The starting design was a 94-residue minibinder that lay along the strands and loops of a Surface-adhesin protein E-like domain-containing protein from Comamonadaceae. All structures and reported effects were computed, not measured.

Target sequence: MLRVSLFLALALSGSAAMADWIKVAEASEGKVSHYIDPATLRRMGSLMQVVTLTDYQQAQAISETQRFMSVKMQDEFNCATRSGRHLSLVALAGNMGTGSIVASESAAAPERAIVAGTADEEMWKHVCGEK

Starting binder sequence: EEYLLRLMAQMIKKFNPDMPDEEAIEKAFKFYEIIKENPDEDDDDLVDLFYDILDDDGEDADANADDDDKEEIKRYLIHFRILMIITRNNQIPN

In silico complex, binder last:
Amino acid sequence: MLRVSLFLALALSGSAAMADWIKVAEASEGKVSHYIDPATLRRMGSLMQVVTLTDYQQAQAISETQRFMSVKMQDEFNCATRSGRHLSLVALAGNMGTGSIVASESAAAPERAIVAGTADEEMWKHVCGEK
Amino acid sequence: EEYLLRLMAQMIKKFNPDMPDEEAIEKAFKFYEIIKENPDEDDDDLVDLFYDILDDDGEDADANADDDDKEEIKRYLIHFRILMIITRNNQIPN
Repeated sequence: MLRVSLFLALALSGSAAMADWIKVAEASEGKVSHYIDPATLRRMGSLMQVVTLTDYQQAQAISETQRFMSVKMQDEFNCATRSGRHLSLVALAGNMGTGSIVASESAAAPERAIVAGTADEEMWKHVCGEK
Repeated sequence: EEYLLRLMAQMIKKFNPDMPDEEAIEKAFKFYEIIKENPDEDDDDLVDLFYDILDDDGEDADANADDDDKEEIKRYLIHFRILMIITRNNQIPN
């Protein structure tokens, strides 16, 4: 029990070169990279849940004193309605989900439509598959 | 964007449940525009501005707020800024 603490896969995966992140999109001329962890994929009918990671080349400021370099999210995509939402998020000081937690939110964000030409669309296509 | 405006309106309604939906949306638009223009504004200043925008009749809402409400608003504003950053940087330009 203590040995298998909740750091087992996700924390180690976020910090290790052996993480199973698959890059799905780049935005802002490669300054922002979007990944999914396919080992976390769960299908529930038309819904797909997955852990995603957004990694920034430049620190993102949320205040004068708080900055983050990556955000790990538990995302839910609706393959039938072409929508998605963030079920939770953790902003981290380091790249690729490393470093200290800067902020976290466990309440789900509202559902959003997947807009063409966005990293959301690339992730939705990857997670929901092509027809 | 409409998604971020909806998030802000939900926050306003959480702290002002009697406010009509249309008024909450209008105030959300005003606050969202200010946050966009001031991406690294100090948290305490943002809380003060949030109360200024909610002032219906010129009363100083900041004078009536307790510390627990202000801390909750700060946490929500941090969350909103993260979502704004994620949404802004989610676009694949060109």

Most contacts came from the binder's fourth helix, where H79, R81, I82, I85, I86 and N89 met a largely hydrophobic surface that included target Y56, I62, F68, M73 and L89. On the binder's first helix, Y3 and L7 rested against target P110. Near its C terminus, N90 and I92 made backbone hydrogen bonds with target A119 and G117. Each candidate was built on, and compared with, the best design up to that point, called the baseline. Mutations always refer to the binder.

## Candidate 1: R6F/I92V

R6 grazed target E111, while I92 packed on target T118 and A119. Binding-wise, the variant was predicted to be essentially unchanged. F6 settled against target P110, and V92 kept the packing and backbone hydrogen bond of isoleucine, suggesting that a smaller branched side chain sufficed there.

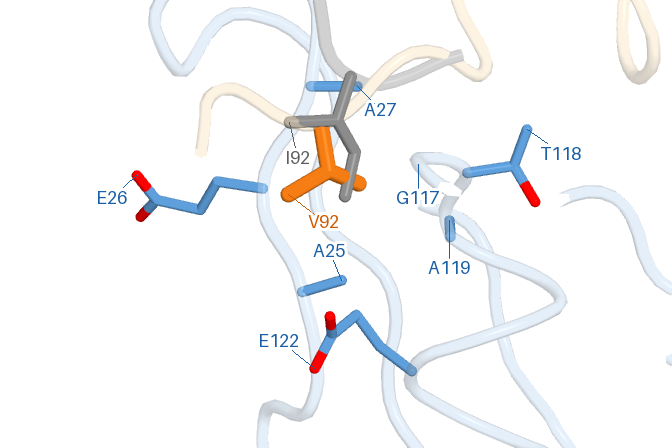
I92V near target G117, T118 and A119, with the old side chain gray, the new one orange and target residues blue. Here and below, any dashes link polar atoms that lie close in one sampled model; the text goes by what most predictions agree on, which may be fewer bonds.

## Candidate 2: N89L

Binder N89 packed on target V32 and Y56 and hydrogen-bonded to target Q60. With leucine in its place, the computed outcome for binding was no appreciable change. Leucine kept the packing but could not form the hydrogen bond, which was therefore probably dispensable.

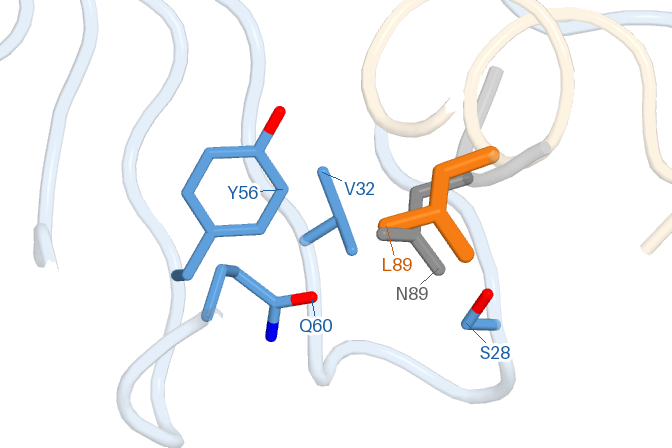
N89L with target S28, V32, Y56 and Q60.

## Candidate 3: Y3N/E41V

Y3 lay against target P110 and R112, and E41 barely reached target S63. The variant was predicted to bind about as strongly as the baseline. N3 retained only the R112 contact, and V41 had no steady partner. The tyrosine's contact with the proline apparently contributed little.

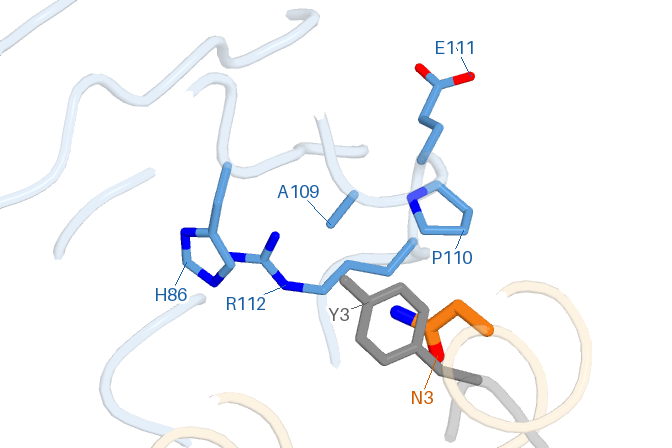
Y3N with target P110, E111 and R112.

## Candidate 4: D43E

D43, in the third helix, brushed target I62, S63 and Q66. There was reason to expect that D43E would make binding neither stronger nor weaker. Glutamate only skimmed target S63 and Q66, so lengthening the acidic side chain seemed to find it no useful partner.

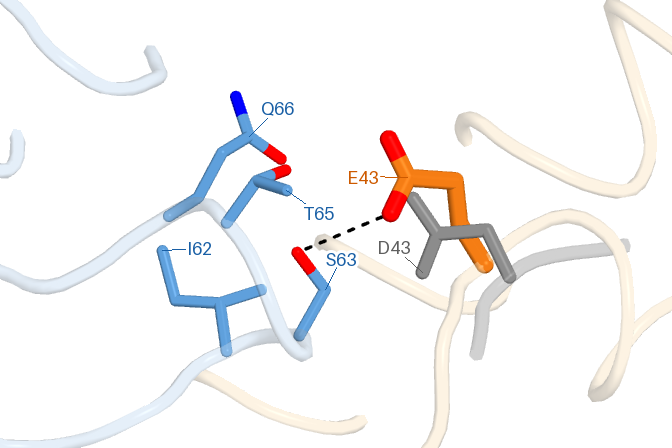
D43E with target I62, S63 and Q66.

## Candidate 5: N90L

N90 packed on target A119 and D120 and hydrogen-bonded to both. In this binder, N90L did not noticeably alter predicted binding. Leucine packed on target H34 and D120, with its backbone bonded to target T118 and D120, while binder N89 and I92 each lost a hydrogen bond. The gains and losses may have canceled.

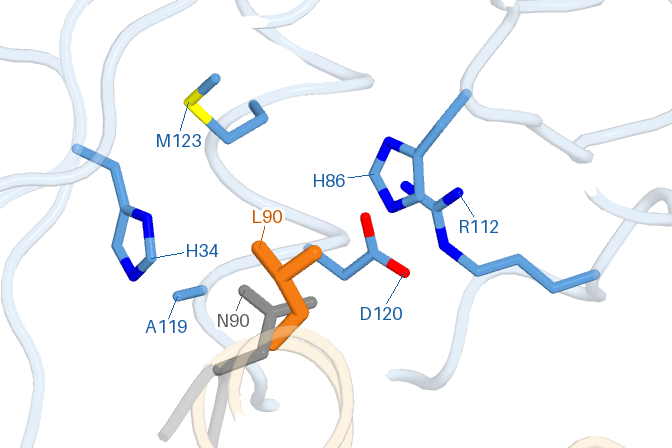
N90L with target H34, A119 and D120.

## Candidate 6: Y3W/L83Y/N90L

Y3 contacted target P110 and R112, L83 only grazed target H86, L89 and A109, and N90 bonded to target A119 and D120. Predicted binding was improved, and this variant became the baseline.

W3 packed on target A109 and R112, and Y83 made firm contact with all three residues that leucine had grazed. L90 kept the backbone bond to target A119, and binder H79 gained hydrogen bonds to target S104 and E105. Since N90L alone had been neutral, the larger aromatic side chains plausibly helped by filling space around target A109, although neither was tested alone.

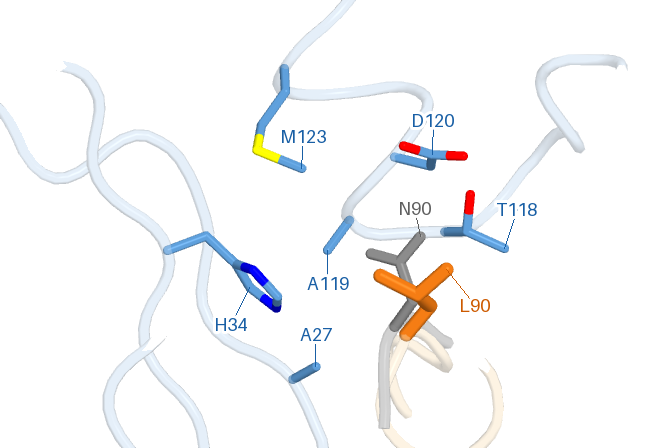
N90L with target H34, T118, A119 and D120.

## Candidate 7: R6S/Y83F

R6 now hydrogen-bonded to the backbone of target E111, and Y83 packed on target H86, L89 and A109. The computed outcome of mutating both was a decline in binding. S6 lost the bond and barely reached target P110, whereas F83 kept all three contacts. Either the short serine or the missing tyrosine hydroxyl could have been responsible.

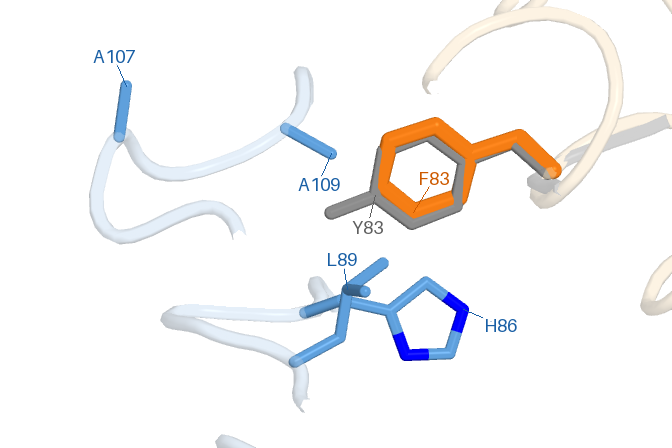
Y83F with target H86, L89 and A109.

## Candidate 8: I82L

I82 sat among the hydrophobic side chains of target I62, F68 and L89. The I82L variant was predicted to bind less strongly than the baseline. Leucine kept these partners and added target A91, so lost contacts did not explain the result. The site may prefer the shape of isoleucine, which branches closer to the backbone.

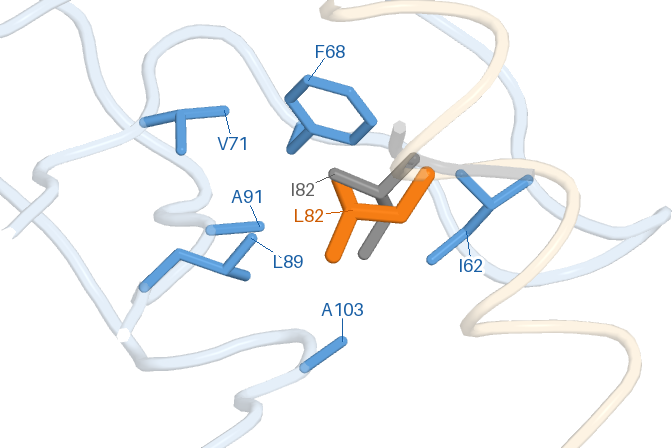
I82L with target I62, F68, L89 and A91.

## Candidate 9: P93E

P93, in the C-terminal tail, lightly touched target S28 and E29. P93E was expected to make binding neither stronger nor weaker. Glutamate made no steady contact, consistent with a peripheral position that contributed little.

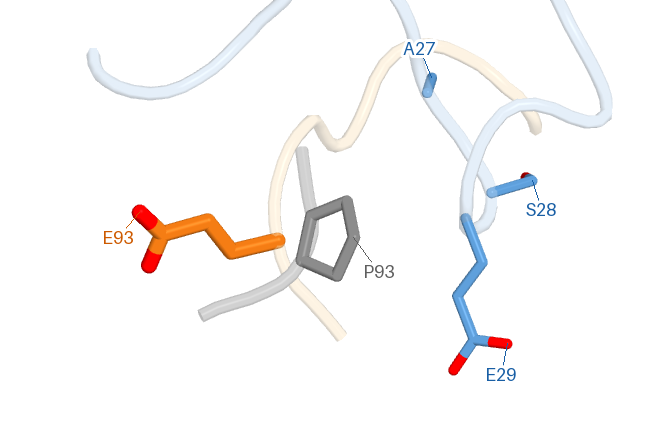
P93E with target A27, S28 and E29.

## Candidate 10: H79I

H79 packed on target S104 and E105 and hydrogen-bonded to both. In this binder, H79I boosted predicted binding, and it was carried forward.

Isoleucine kept the packing without either hydrogen bond. Elsewhere, binder R75 bonded to the backbone of target S104, W3 reached target H86, and Q10 reached target P110. A nonpolar side chain may have been easier to bury against this strand, with the arginine taking over a polar role.

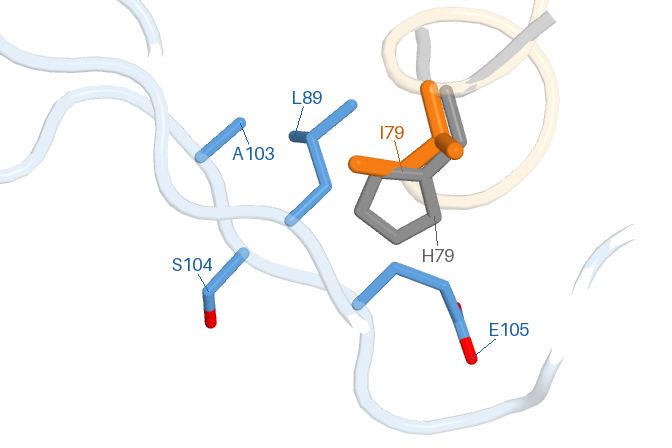
H79I with target L89, A103, S104 and E105.

## Candidate 11: D40N/D43N

D40 had no steady partner, and D43 just reached target S63. Binding-wise, the variant was predicted to match the baseline. N40 remained out of contact, while N43 hydrogen-bonded to the backbone of target I62. Neither that bond nor the removal of two negative charges appeared to matter much at this edge.

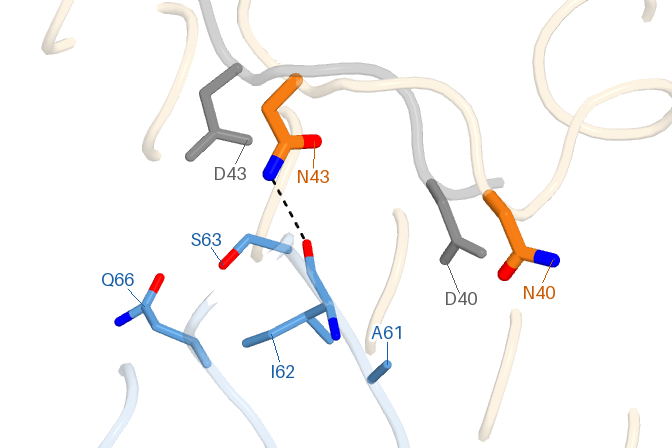
D40N/D43N with target A61, I62, S63 and Q66.

## Candidate 12: L7P/L90S

L7 packed on target P110, while L90 packed on target D120 and bonded to the backbone of target A119. With both changed, the computed outcome was weaker binding. P7 still touched target P110, but binder R6 and Q10 lost their hold on that loop, and S90 kept only its backbone bond. Proline may have distorted the first helix, though the lost packing at position 90 could also have contributed.

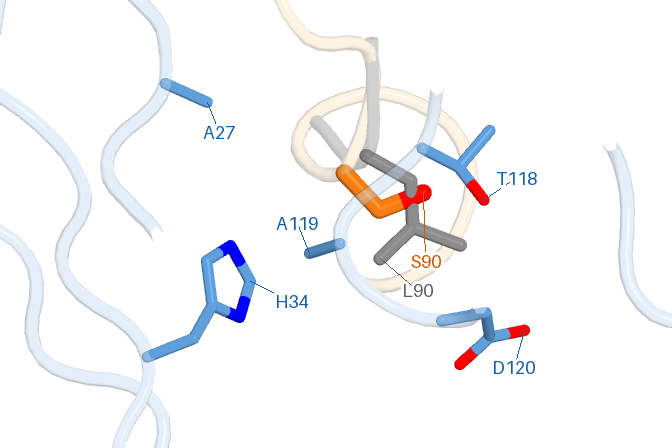
L90S with target T118, A119 and D120.

## Candidate 13: R6Q/I92L/P93Q

R6 contacted target P110 and the E111 backbone, I92 packed on target T118, A119 and E122, and P93 lay on target E29. The variant was predicted to bind about as strongly as the baseline. Q6 kept the P110 contact without the hydrogen bond, L92 shifted to target G117 and T118, and Q93 grazed target S28. The arginine's bond thus seemed unnecessary, which argued against its loss alone explaining candidate 7.

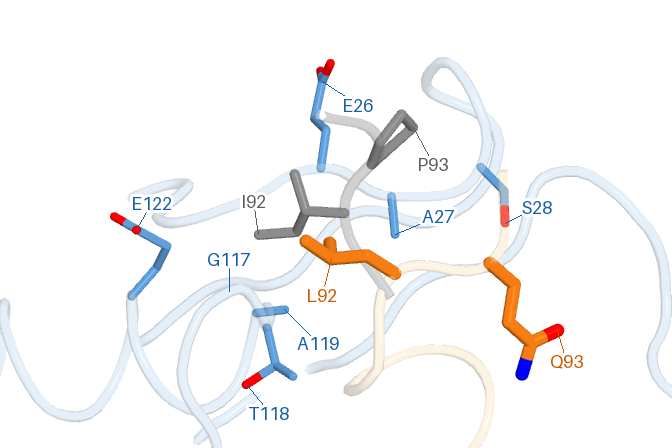
I92L/P93Q with target S28, G117, T118, A119 and E122.

## Candidate 14: W3R/N89I/Q91L

W3 packed on target H86, A109 and R112. N89 packed on target V32 and Y56, and both N89 and the Q91 backbone hydrogen-bonded to target S28. There was reason to expect that these mutations would make binding far weaker.

R3 placed a positive charge beside target R112 and lost the other two contacts. I89 kept only target V32, and L91 packed on target V115, leaving neither bond to S28. Binder L90 and I92 also lost contacts with target A119. Charge repulsion and a displaced tail were both plausible causes and could not be separated.

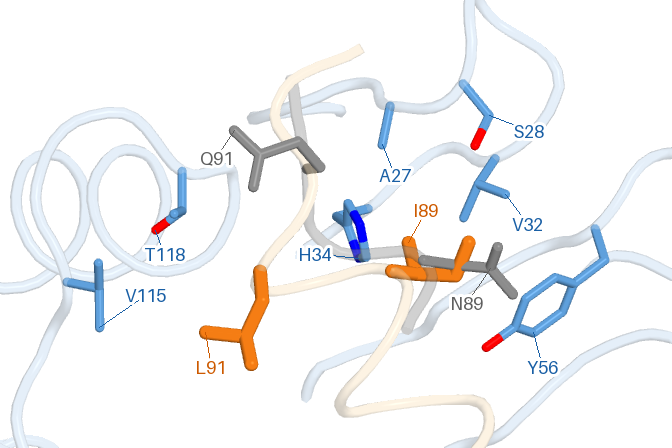
N89I/Q91L with target S28, V32, Y56 and V115.

## Candidate 15: I78Y/Y83M

I78 packed on target I62, and Y83 on target H86 and L89. In this binder, I78Y/Y83M reduced predicted binding. Y78 extended to target S63 and Q66, and M83 kept both partners, while binder N89 and Q91 lost contacts with target Y56 and S28, respectively. A bulky ring at 78 may have shifted the helix, or methionine may have replaced the flat tyrosine poorly.

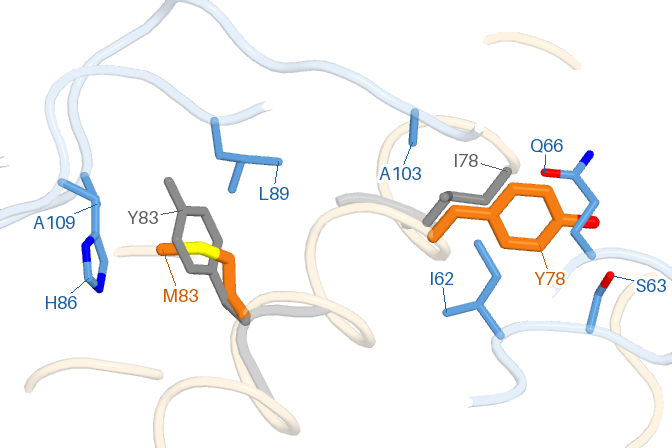
I78Y/Y83M with target I62, S63, Q66, H86 and L89.

## Candidate 16: I35L/P39F

I35, in the second helix, had no steady target contact, and P39, in the following loop, grazed target I62. Predicted binding was improved, and both mutations entered the baseline.

L35 remained away from the target, and F39 only brushed target A61 and I62. Binder Y83 regained target A109, but Q10, R81 and I92 each lost an interaction. The contacts did not explain the improvement, which may have arisen from packing within the binder.

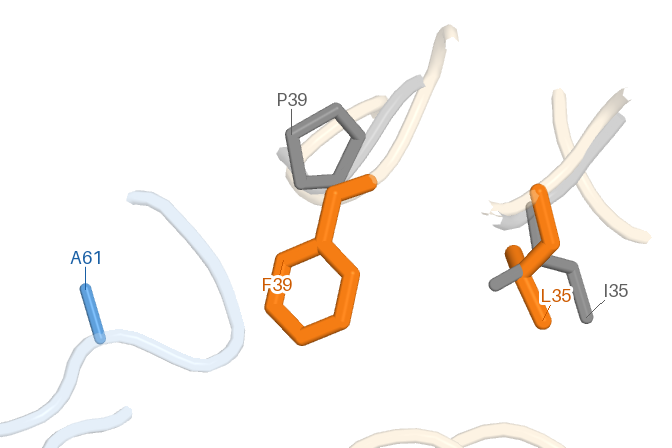
I35L/P39F with target A61.

## Candidate 17: I78F/R81A

I78 and R81 both packed on target I62. The computed outcome of replacing them was a decline in binding. Both new residues still touched I62, and F78 also reached target Q66, while binder D42 came near the like-charged target E64. As in candidate 15, a ring at 78 may have fitted poorly, but removing the long arginine was also a possible cause.

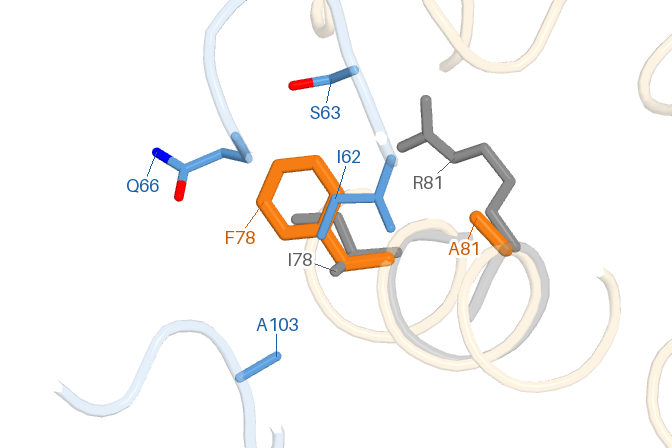
I78F/R81A with target I62, S63 and Q66.

## Candidate 18: N89H

N89 hydrogen-bonded to target S28 and packed on target V32 and Y56. The N89H variant was predicted to bind about as strongly as the baseline. Histidine preserved these contacts and added a hydrogen bond to target Q60. As in candidate 2, that bond appeared to make little difference.

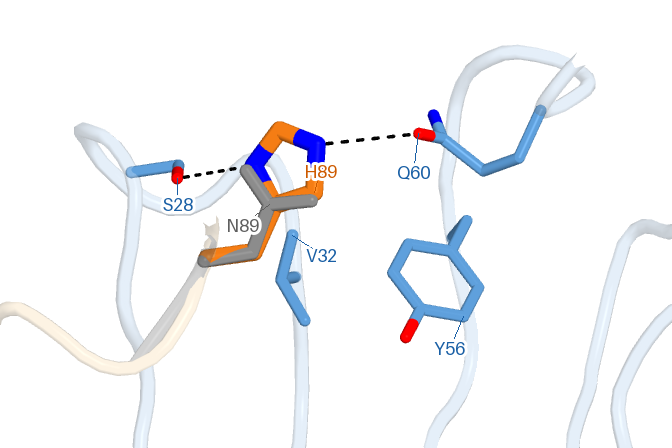
N89H with target S28, V32, Y56 and Q60.

## Candidate 19: L7I

L7 rested on target P110. L7I was expected to make binding weaker. Isoleucine kept that contact, while binder I86 lost target V71 and W3 gained a bond to the target P110 backbone. The contacts gave no clear explanation, but isoleucine, like proline, favors a helix less than leucine does.

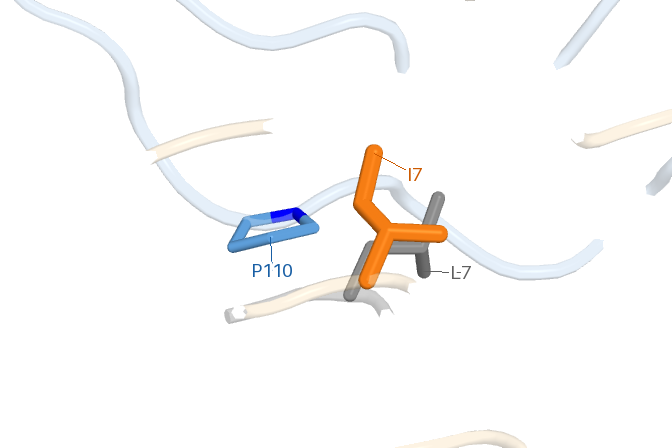
L7I with target P110.

## The resulting design

The best design was candidate 16, which carried Y3W/I35L/P39F/H79I/L83Y/N90L. Its interface was modelled with confidence, and its predicted binding was far better than that of the starting design.

Final binder sequence: EEWLLRLMAQMIKKFNPDMPDEEAIEKAFKFYEILKENFDEDDDDLVDLFYDILDDDGEDADANADDDDKEEIKRYLIIFRIYMIITRNLQIPN

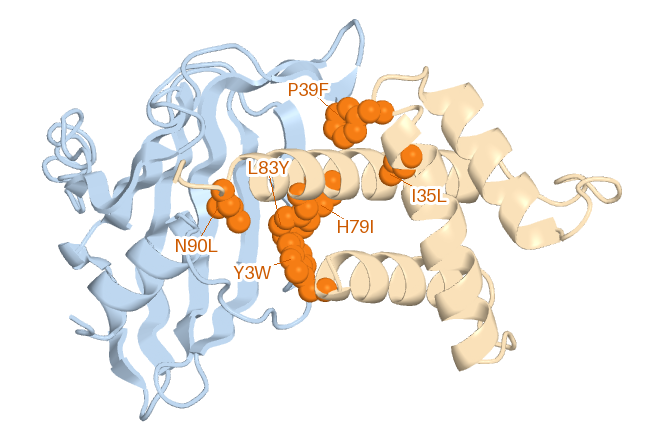
The final complex, with the target pale blue, the binder pale orange and side chains that differ from the start as orange spheres.

## What the predictions favored

The predictions favored a nonpolar face on the binder's fourth helix. I78, I82, I85 and I86 together covered target Y56, I62, F68, V71, M73 and L89, although 85 and 86 were never varied. Single mutations supported isoleucine over leucine at 82 and over histidine at 79, beside target S104 and E105, where binder R75 supplied a salt bridge to E105. Leucine was preferred to isoleucine at 7, against target P110. Aromatic W3 and Y83 were favored around target H86 and A109, as were L35 and F39 at or beyond the edge of the interface, but only as parts of combined changes.

The tail lay along target S28 and G117 to D120, held partly by backbone hydrogen bonds. Binder position 89 accepted asparagine, leucine or histidine, all of which packed on target V32 and Y56. Position 90 accepted asparagine or leucine, and 92 accepted each branched aliphatic residue tried. Extra hydrogen bonds from 43 or 89 brought no predicted gain.

The predictions argued against a positive charge at 3 beside target R112, proline in the first helix, aromatic rings at 78, replacing Y83, and changes that loosened the tail. Each of these warnings came from candidates with several mutations, so they were less certain than the preferences at 7, 79 and 82.